Side-chain replacements in a minibinder against RQC P-site tRNA stabilizing factor

The target is RQC P-site tRNA stabilizing factor: MRLDKFLKITRVVKRRTIANELCDSGNVSVNGDIKKALYSVKDGDRIDIRFYNRNFVVNVLKLPPESLKKEDIEKYIKIEEIK

The starting binder is: QPPSPFSIIEVMILAELGEAKAARGNPYSAELLRLIREVIRYYNQGDHKNLAKALEALADLLEEVLEEERAQ

Modelled complex:
């Protein structure tokens, strides 16, 4: 599953176009390496989203189905802020 | 009550991308910066209803900027 699609399916980013741009901006790292929108997300990936003074981690517990209910999101990812 | 991580991430994503696009100069730069200030203000005030509206407007404008960039 493409990184930009994953971010949209899990509702980390609501719009696919914006998820794509976020990945291409260099603000997203997977397991310590900057990754682009085409990266294939894997179970257990650690996704870091970096801003000027805030950093968020999306831990991929397992890959979600393409049709994902909002109440089920937490079965597939865990989000936390790192200071 | 504290905002959810998803609300915080959405604000940060749109503000960061919006500021970057405005800094490069485009026909929408002033509108981007105005909407970013509104988003930050409503977020800090806990005004969830107006925040949601401001986020949608900012996302709409960002998509328009991105579409125009692709046409170039």
């Amino acid at each position: 599953m493409r990184l930009d699609k994953f971010l949209k399916i899990t509702r980390v980013v609501k719009r696919r176009t914006i998820a794509n741009e976020l990945c291409d901006s260099g603000n997203v790292s997977v397991n310590g390496d900057i990754k682009k929108a085409l990266y294939s997300v894997k179970d257990g990936d650690r996704i870091d989203i970096r801003f000027y003074n805030r950093n968020f981690v999306v831990n991929v517990l397992k890959l979600p189905p393409e049709s994902l209910k909002k109440e089920d999101i937490e079965k597939y990812i865990k989000i936390e802020e790192i200071k | 009550q504290p905002p959810s991580p998803f609300s915080i991430i959405e604000v940060m994503i749109l503000a960061e991308l919006g500021e970057a696009k405005a800094a490069r100069g485009n026909p929408y730069s002033a509108e981007l910066l105005r909407l970013i200030r509104e988003v930050i203000r409503y977020y800090n005030q806990g005004d969830h209803k107006n925040l949601a509206k401001a986020l949608e407007a900012l996302a709409d404008l960002l998509e328009e900027v991105l579409e125009e960039e692709r046409a170039q």

All structures and binding outcomes described here are computed predictions, not laboratory measurements.

1. Phe6Asp replaces a ring in the binder's first helix that rests against target Arg11, Val12, Ile73, Ile77 and Ile79. Introduced into the binder, it leaves predicted affinity about the same, and the starting design remains the incumbent, the best so far. Asp6 only grazes target Lys70, while binder Ile9 and Ile13 gain contact with target Val12 and Val13, respectively, which may compensate.

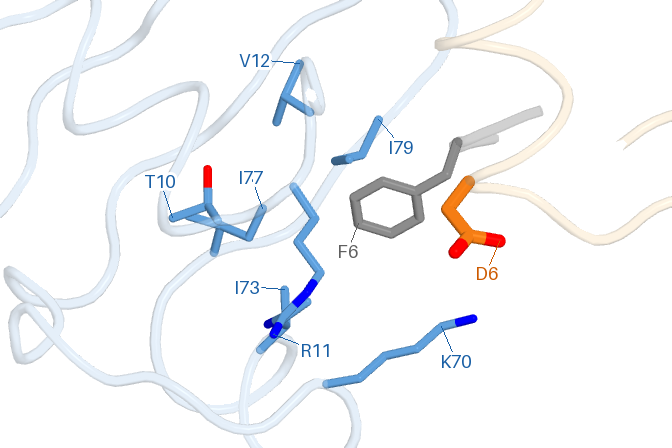
Phe6Asp near target Arg11, Val12, Lys70 and Ile79, with the old side chain gray, the new one orange and target residues blue. Each close-up shows one of several predicted models, with close polar atoms joined by dashes; the text goes by what most predictions agree on, which may be fewer bonds.

2. Glu56Gly alters a third-helix residue that forms a salt bridge and a backbone hydrogen bond with target Arg15. Modelled binding is probably indistinguishable from that of the incumbent, which stays. Glycine keeps the hydrogen bond, and the salt bridge seems dispensable, perhaps because binder Asp60 and Glu63 also pair with this arginine.

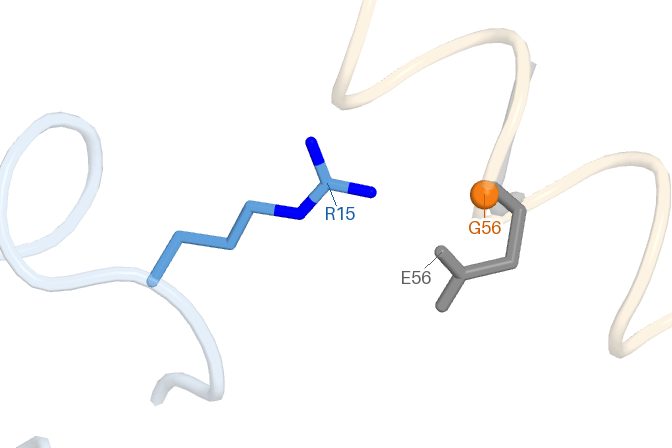
Glu56Gly beside target Arg15.

3. Asp60Gly and Leu66Asn replace, respectively, an acid paired with target Arg15 and a leucine lying against target Glu21. With both, the binder is predicted to grip far worse, and neither is kept. No reliable bound arrangement emerges. Lost charge pairing or a less stable third helix could be responsible, but the replacements cannot be judged separately.

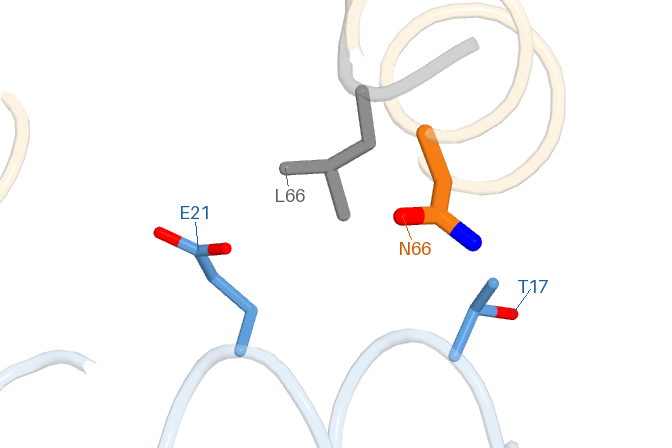
Leu66Asn, laid onto the incumbent's pose, near target Thr17 and Glu21.

4. Glu63Trp replaces a glutamate that nestles against target Arg15, Thr17 and Ile18, with a salt bridge to the arginine and a hydrogen bond to the threonine. Once it is made, the binder is expected to bind far more loosely, so Glu63 stays. The candidate cannot be placed confidently on the target. A bulky, uncharged indole is probably a poor substitute for those polar bonds.

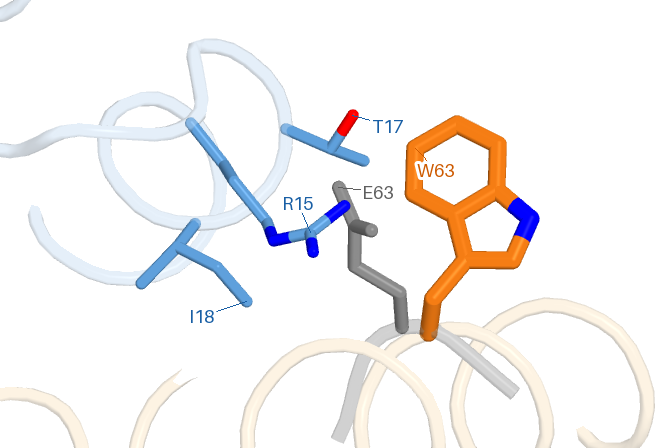
Glu63Trp among target Arg15, Thr17 and Ile18.

5. Ile13Phe and Glu19Asn both lie in the first helix, where Ile13 touches target Leu22 and Phe51 and Glu19 has no lasting target contact. They yield a binder predicted to grip more firmly, and it becomes the incumbent. Phe13 keeps the old partners and adds target Ile18, Glu21 and Ser25, while Asn19 stays clear. Binder Ser7 and Ile9 now meet target Val12, the serine hydrogen-bonding to its backbone, and binder Phe6 leaves target Arg11, Val12 and Ile77. Position 13 is the likelier contributor, though the pair does not isolate it.

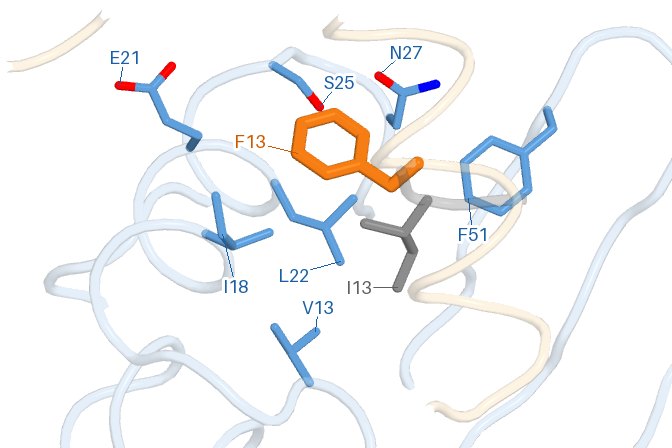
Ile13Phe among target Ile18, Glu21, Leu22, Ser25 and Phe51.

6. Met12Leu changes a first-helix side chain that leans on target Phe51, Arg54 and Phe56. Introduced into the incumbent, it gives a computed affinity that is roughly conserved, and it is not carried forward. Leucine reaches the same partners, suggesting that a similarly sized aliphatic group suffices. Elsewhere, binder Glu63 loses its hydrogen bond to target Thr17 without evident cost.

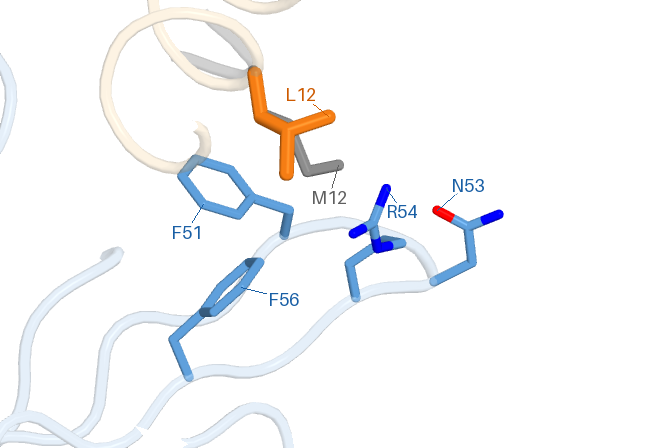
Met12Leu beside target Phe51, Arg54 and Phe56.

7. Met12Phe puts a ring in place of the same methionine, against target Phe51, Arg54 and Phe56. This candidate is predicted to be far looser than the incumbent and is set aside. Phe12 keeps the first two partners but misses Phe56. Binder Ser7 and Ile9 lose target Val12 and Ile49, respectively, while binder Pro5 and Phe6 gain target Ile79 and Arg11. The rigid ring may fit less readily than methionine or leucine.

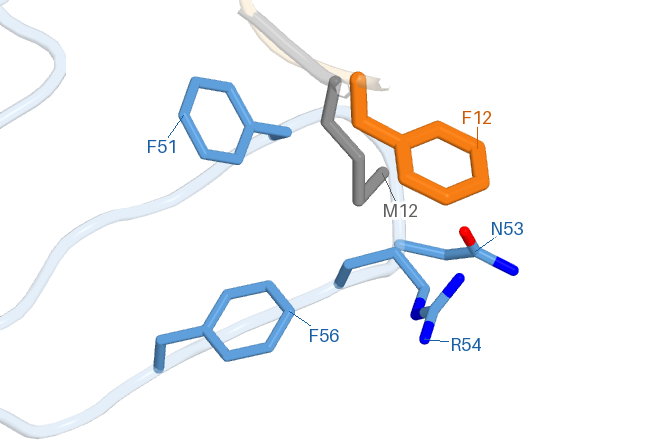
Met12Phe beside target Phe51, Asn53, Arg54 and Phe56.

8. Ile8Asn comes with Phe13Leu. Binder Ile8 touches target Arg54 and Phe56, and binder Phe13 spans target Ile18, Glu21, Leu22, Ser25 and Phe51. With this pair, the modelled grip is far worse, and the incumbent stands. The binder shifts: Asn8 makes no lasting contact, Leu13 meets target Ile49, Phe51 and Phe56, and Phe6 settles on target Ile73, Ile77 and Ile79. Losing nonpolar packing at position 8 may encourage the shift, but either replacement could contribute.

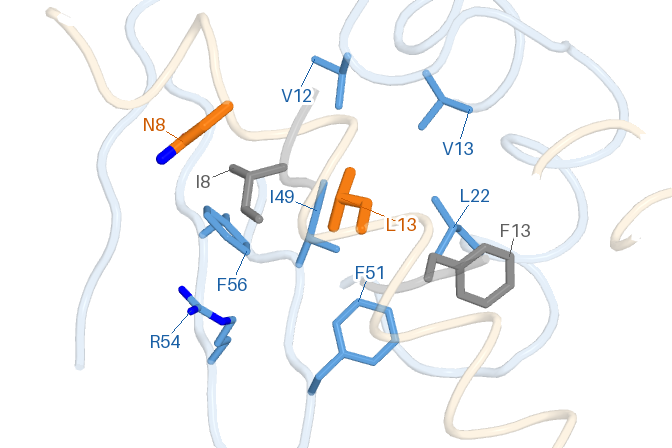
Phe13Leu and Ile8Asn with target Leu22, Ile49, Phe51, Arg54 and Phe56.

9. Leu62Glu replaces a third-helix leucine that has no persistent contact with the target. Once it is made, predicted binding is far looser, and the leucine is retained. No dependable complex is obtained, so contacts do not explain the result. The leucine may support the binder's own fold, where a partly buried charge would be costly.

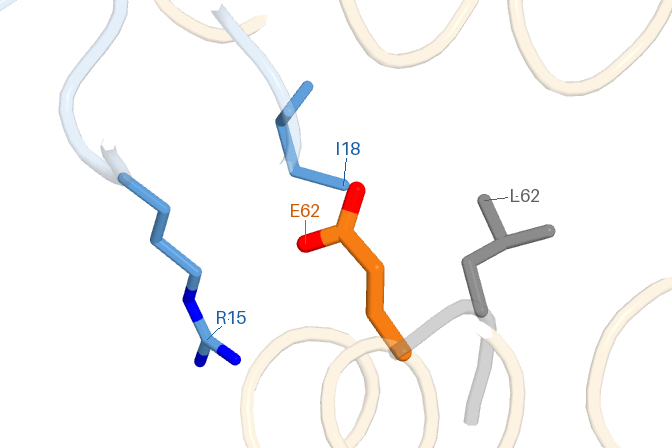
Leu62Glu, laid onto the incumbent's pose, near target Arg15 and Ile18.

10. Ile9Tyr and Asp60Glu alter a first-helix isoleucine tucked among target Val12, Ile49, Phe51 and Phe56, and an aspartate paired with target Arg15. They yield a binder expected to grip far less firmly, and both are dropped. Its position on the target is uncertain. Since glutamate preserves the charge, crowding by tyrosine is a plausible cause, although the longer acid may also matter.

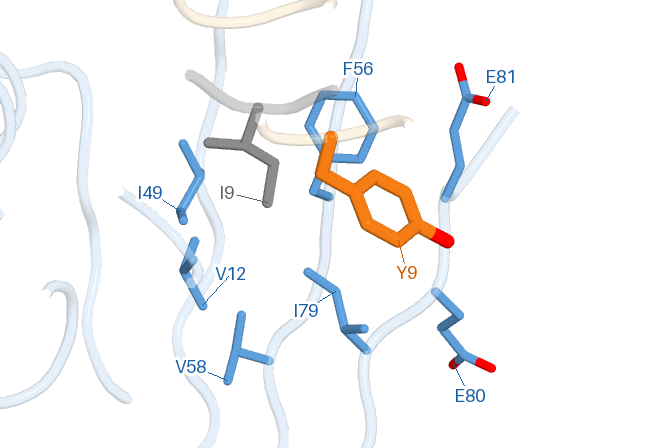
Ile9Tyr among target Val12, Ile49, Phe56 and Ile79.

11. Asp60Ser and Leu66Arg again change the acid bridging to target Arg15 and the leucine against target Glu21. Introduced together, they severely compromise predicted affinity and are not kept. Arg66 maintains the packing and adds a salt bridge to Glu21, but Ser60 scarcely reaches Arg15, and binder Glu56 loses its backbone hydrogen bond there. A weaker hold on Arg15 may outweigh the new ion pair.

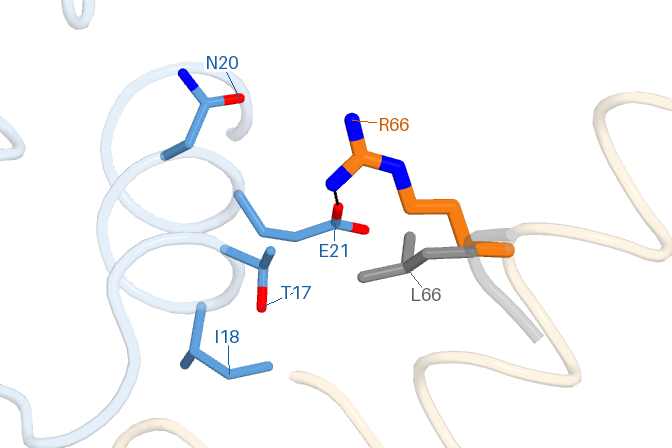
Leu66Arg near target Thr17, Ile18, Asn20 and Glu21.

12. Phe13Thr puts a small, branched side chain in place of the ring covering target Ile18, Glu21, Leu22, Ser25 and Phe51. The candidate is predicted to be tighter than the incumbent and succeeds it. Thr13 touches only Leu22 and Phe51. Binder Pro5 gains target Phe56 and Ile79, and binder Phe6 regains target Arg11, while binder Ser7 and Ile9 release target Val12 and Ile49, respectively. The first helix may seat better, but contacts alone do not explain the gain, since similar shifts accompany Met12Phe.

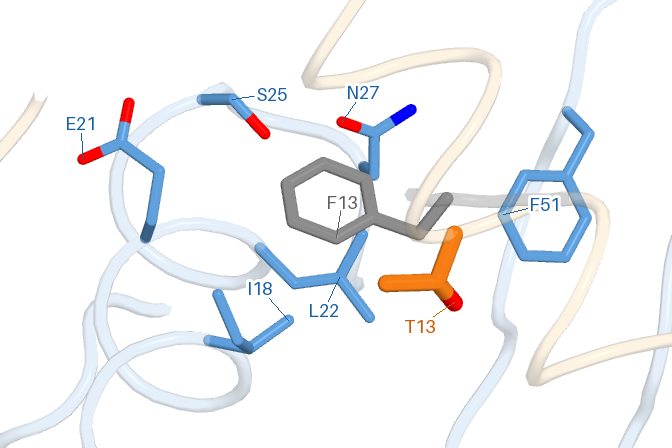
Phe13Thr among target Ile18, Glu21, Leu22, Ser25 and Phe51.

13. Ile9Tyr is now paired with Ala59Lys. Binder Ile9 contacts target Val12, Phe51, Phe56 and Ile79, and Ala59 in the third helix lies against target Arg15. With these replacements, the computed grip is far worse, and the incumbent is unchanged. No trustworthy placement results. Tyrosine may overfill its nonpolar site, lysine may crowd and repel the arginine, or both.

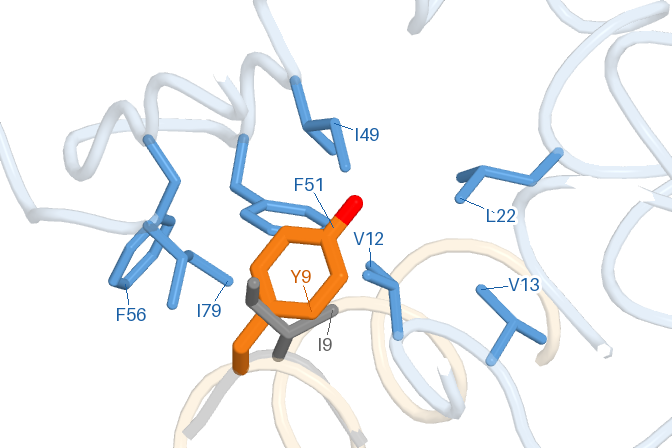
Ile9Tyr, laid onto the incumbent's pose, among target Val12, Phe51, Phe56 and Ile79.

14. Leu17His replaces a first-helix leucine resting on target Glu21 and Leu22. Once histidine is in place, the binder is predicted to bind far more loosely, so Leu17 stays. The bound arrangement is unresolved. A flat, polar imidazole probably cannot reproduce the leucine's hydrophobic fit against this target helix.

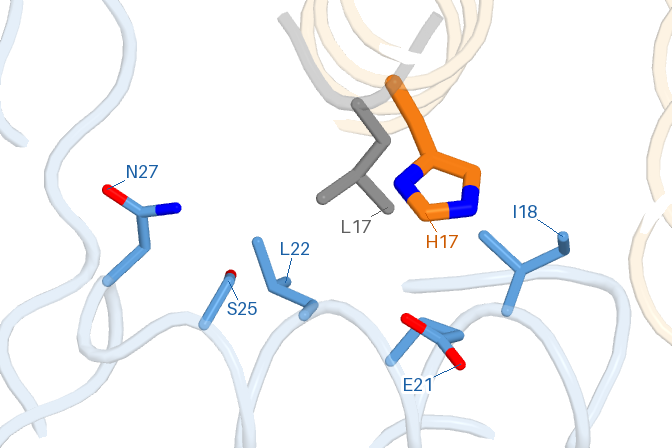
Leu17His near target Ile18, Glu21, Leu22 and Ser25.

15. Phe6Tyr adds a hydroxyl to the ring that touches target Arg11, Val12, Ile77 and Ile79. It yields a binder modelled to grip about as firmly as the incumbent, which keeps its place. Tyr6 retains all but Ile77. Together with Phe6Asp, this suggests a permissive position despite its broad contact.

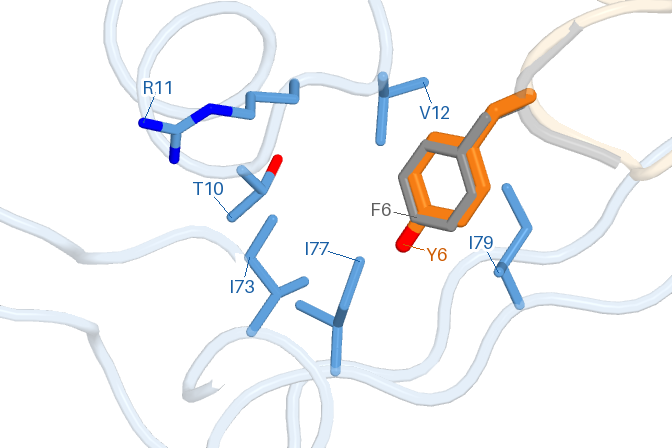
Phe6Tyr beside target Arg11, Val12, Ile77 and Ile79.

16. Asn19Glu restores the original residue at a position without steady target contact, and Leu66Ile reshapes the side chain against target Glu21. Introduced together, they leave predicted affinity essentially conserved, and neither is carried forward. Glu19 stays clear, while Ile66 touches target Thr17 as well as Glu21. Around that glutamate, binder Lys21 adds packing, Arg70 forms a salt bridge and Glu69 brings a like charge close, effects that may offset one another.

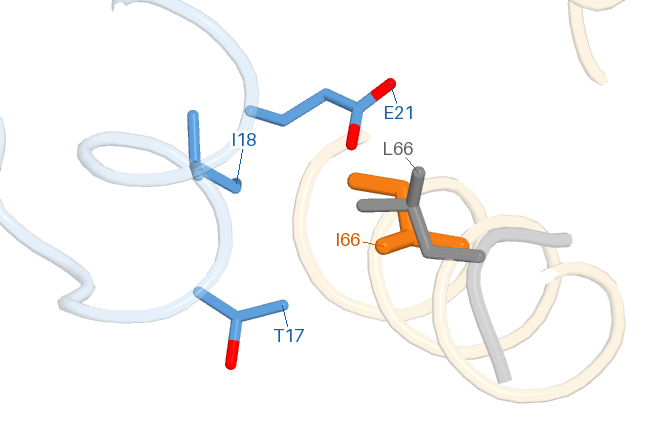
Leu66Ile near target Thr17, Ile18 and Glu21.

The best design overall is candidate 12, which differs from the start by Ile13Thr and Glu19Asn. It is predicted to bind far better than the start, with a confidently modelled interface.

Its sequence is: QPPSPFSIIEVMTLAELGNAKAARGNPYSAELLRLIREVIRYYNQGDHKNLAKALEALADLLEEVLEEERAQ

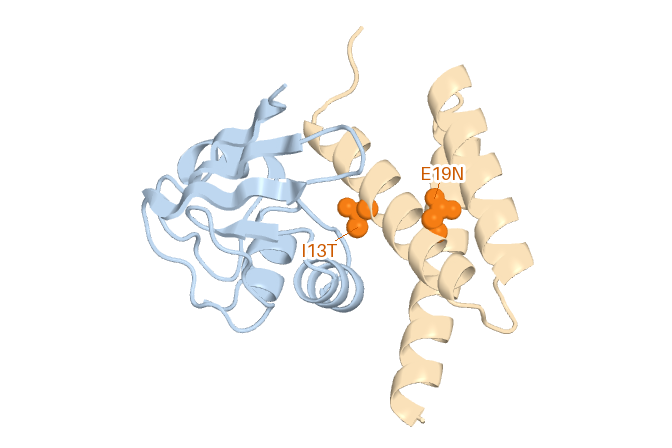
The final complex, with the target pale blue, the binder pale orange and the changed side chains, Thr13 and Asn19, as orange spheres.

The predictions favor a largely nonpolar first helix, with binder Ile8, Ile9 and Met12 covering the surface around target Phe51 and Phe56, and binder Leu17 against target Leu22. Position 12 accepts leucine but not phenylalanine, and position 13 does best with threonine, although phenylalanine touches more. Flanking salt bridges join binder Glu10 to target Lys14 and binder Lys21 to target Glu21, but neither is varied.

In the third helix, the predictions favor Asp60, Glu63 and a small Ala59 around target Arg15, with leucine at 62 and leucine or isoleucine at 66. Binder positions 6 and 56 appear tolerant. The clearest replacements to avoid are Met12Phe, Leu17His, Leu62Glu and Glu63Trp. Asparagine at 8, tyrosine at 9, lysine at 59 and departures from Asp60 also look unfavorable, though that evidence comes only from paired replacements.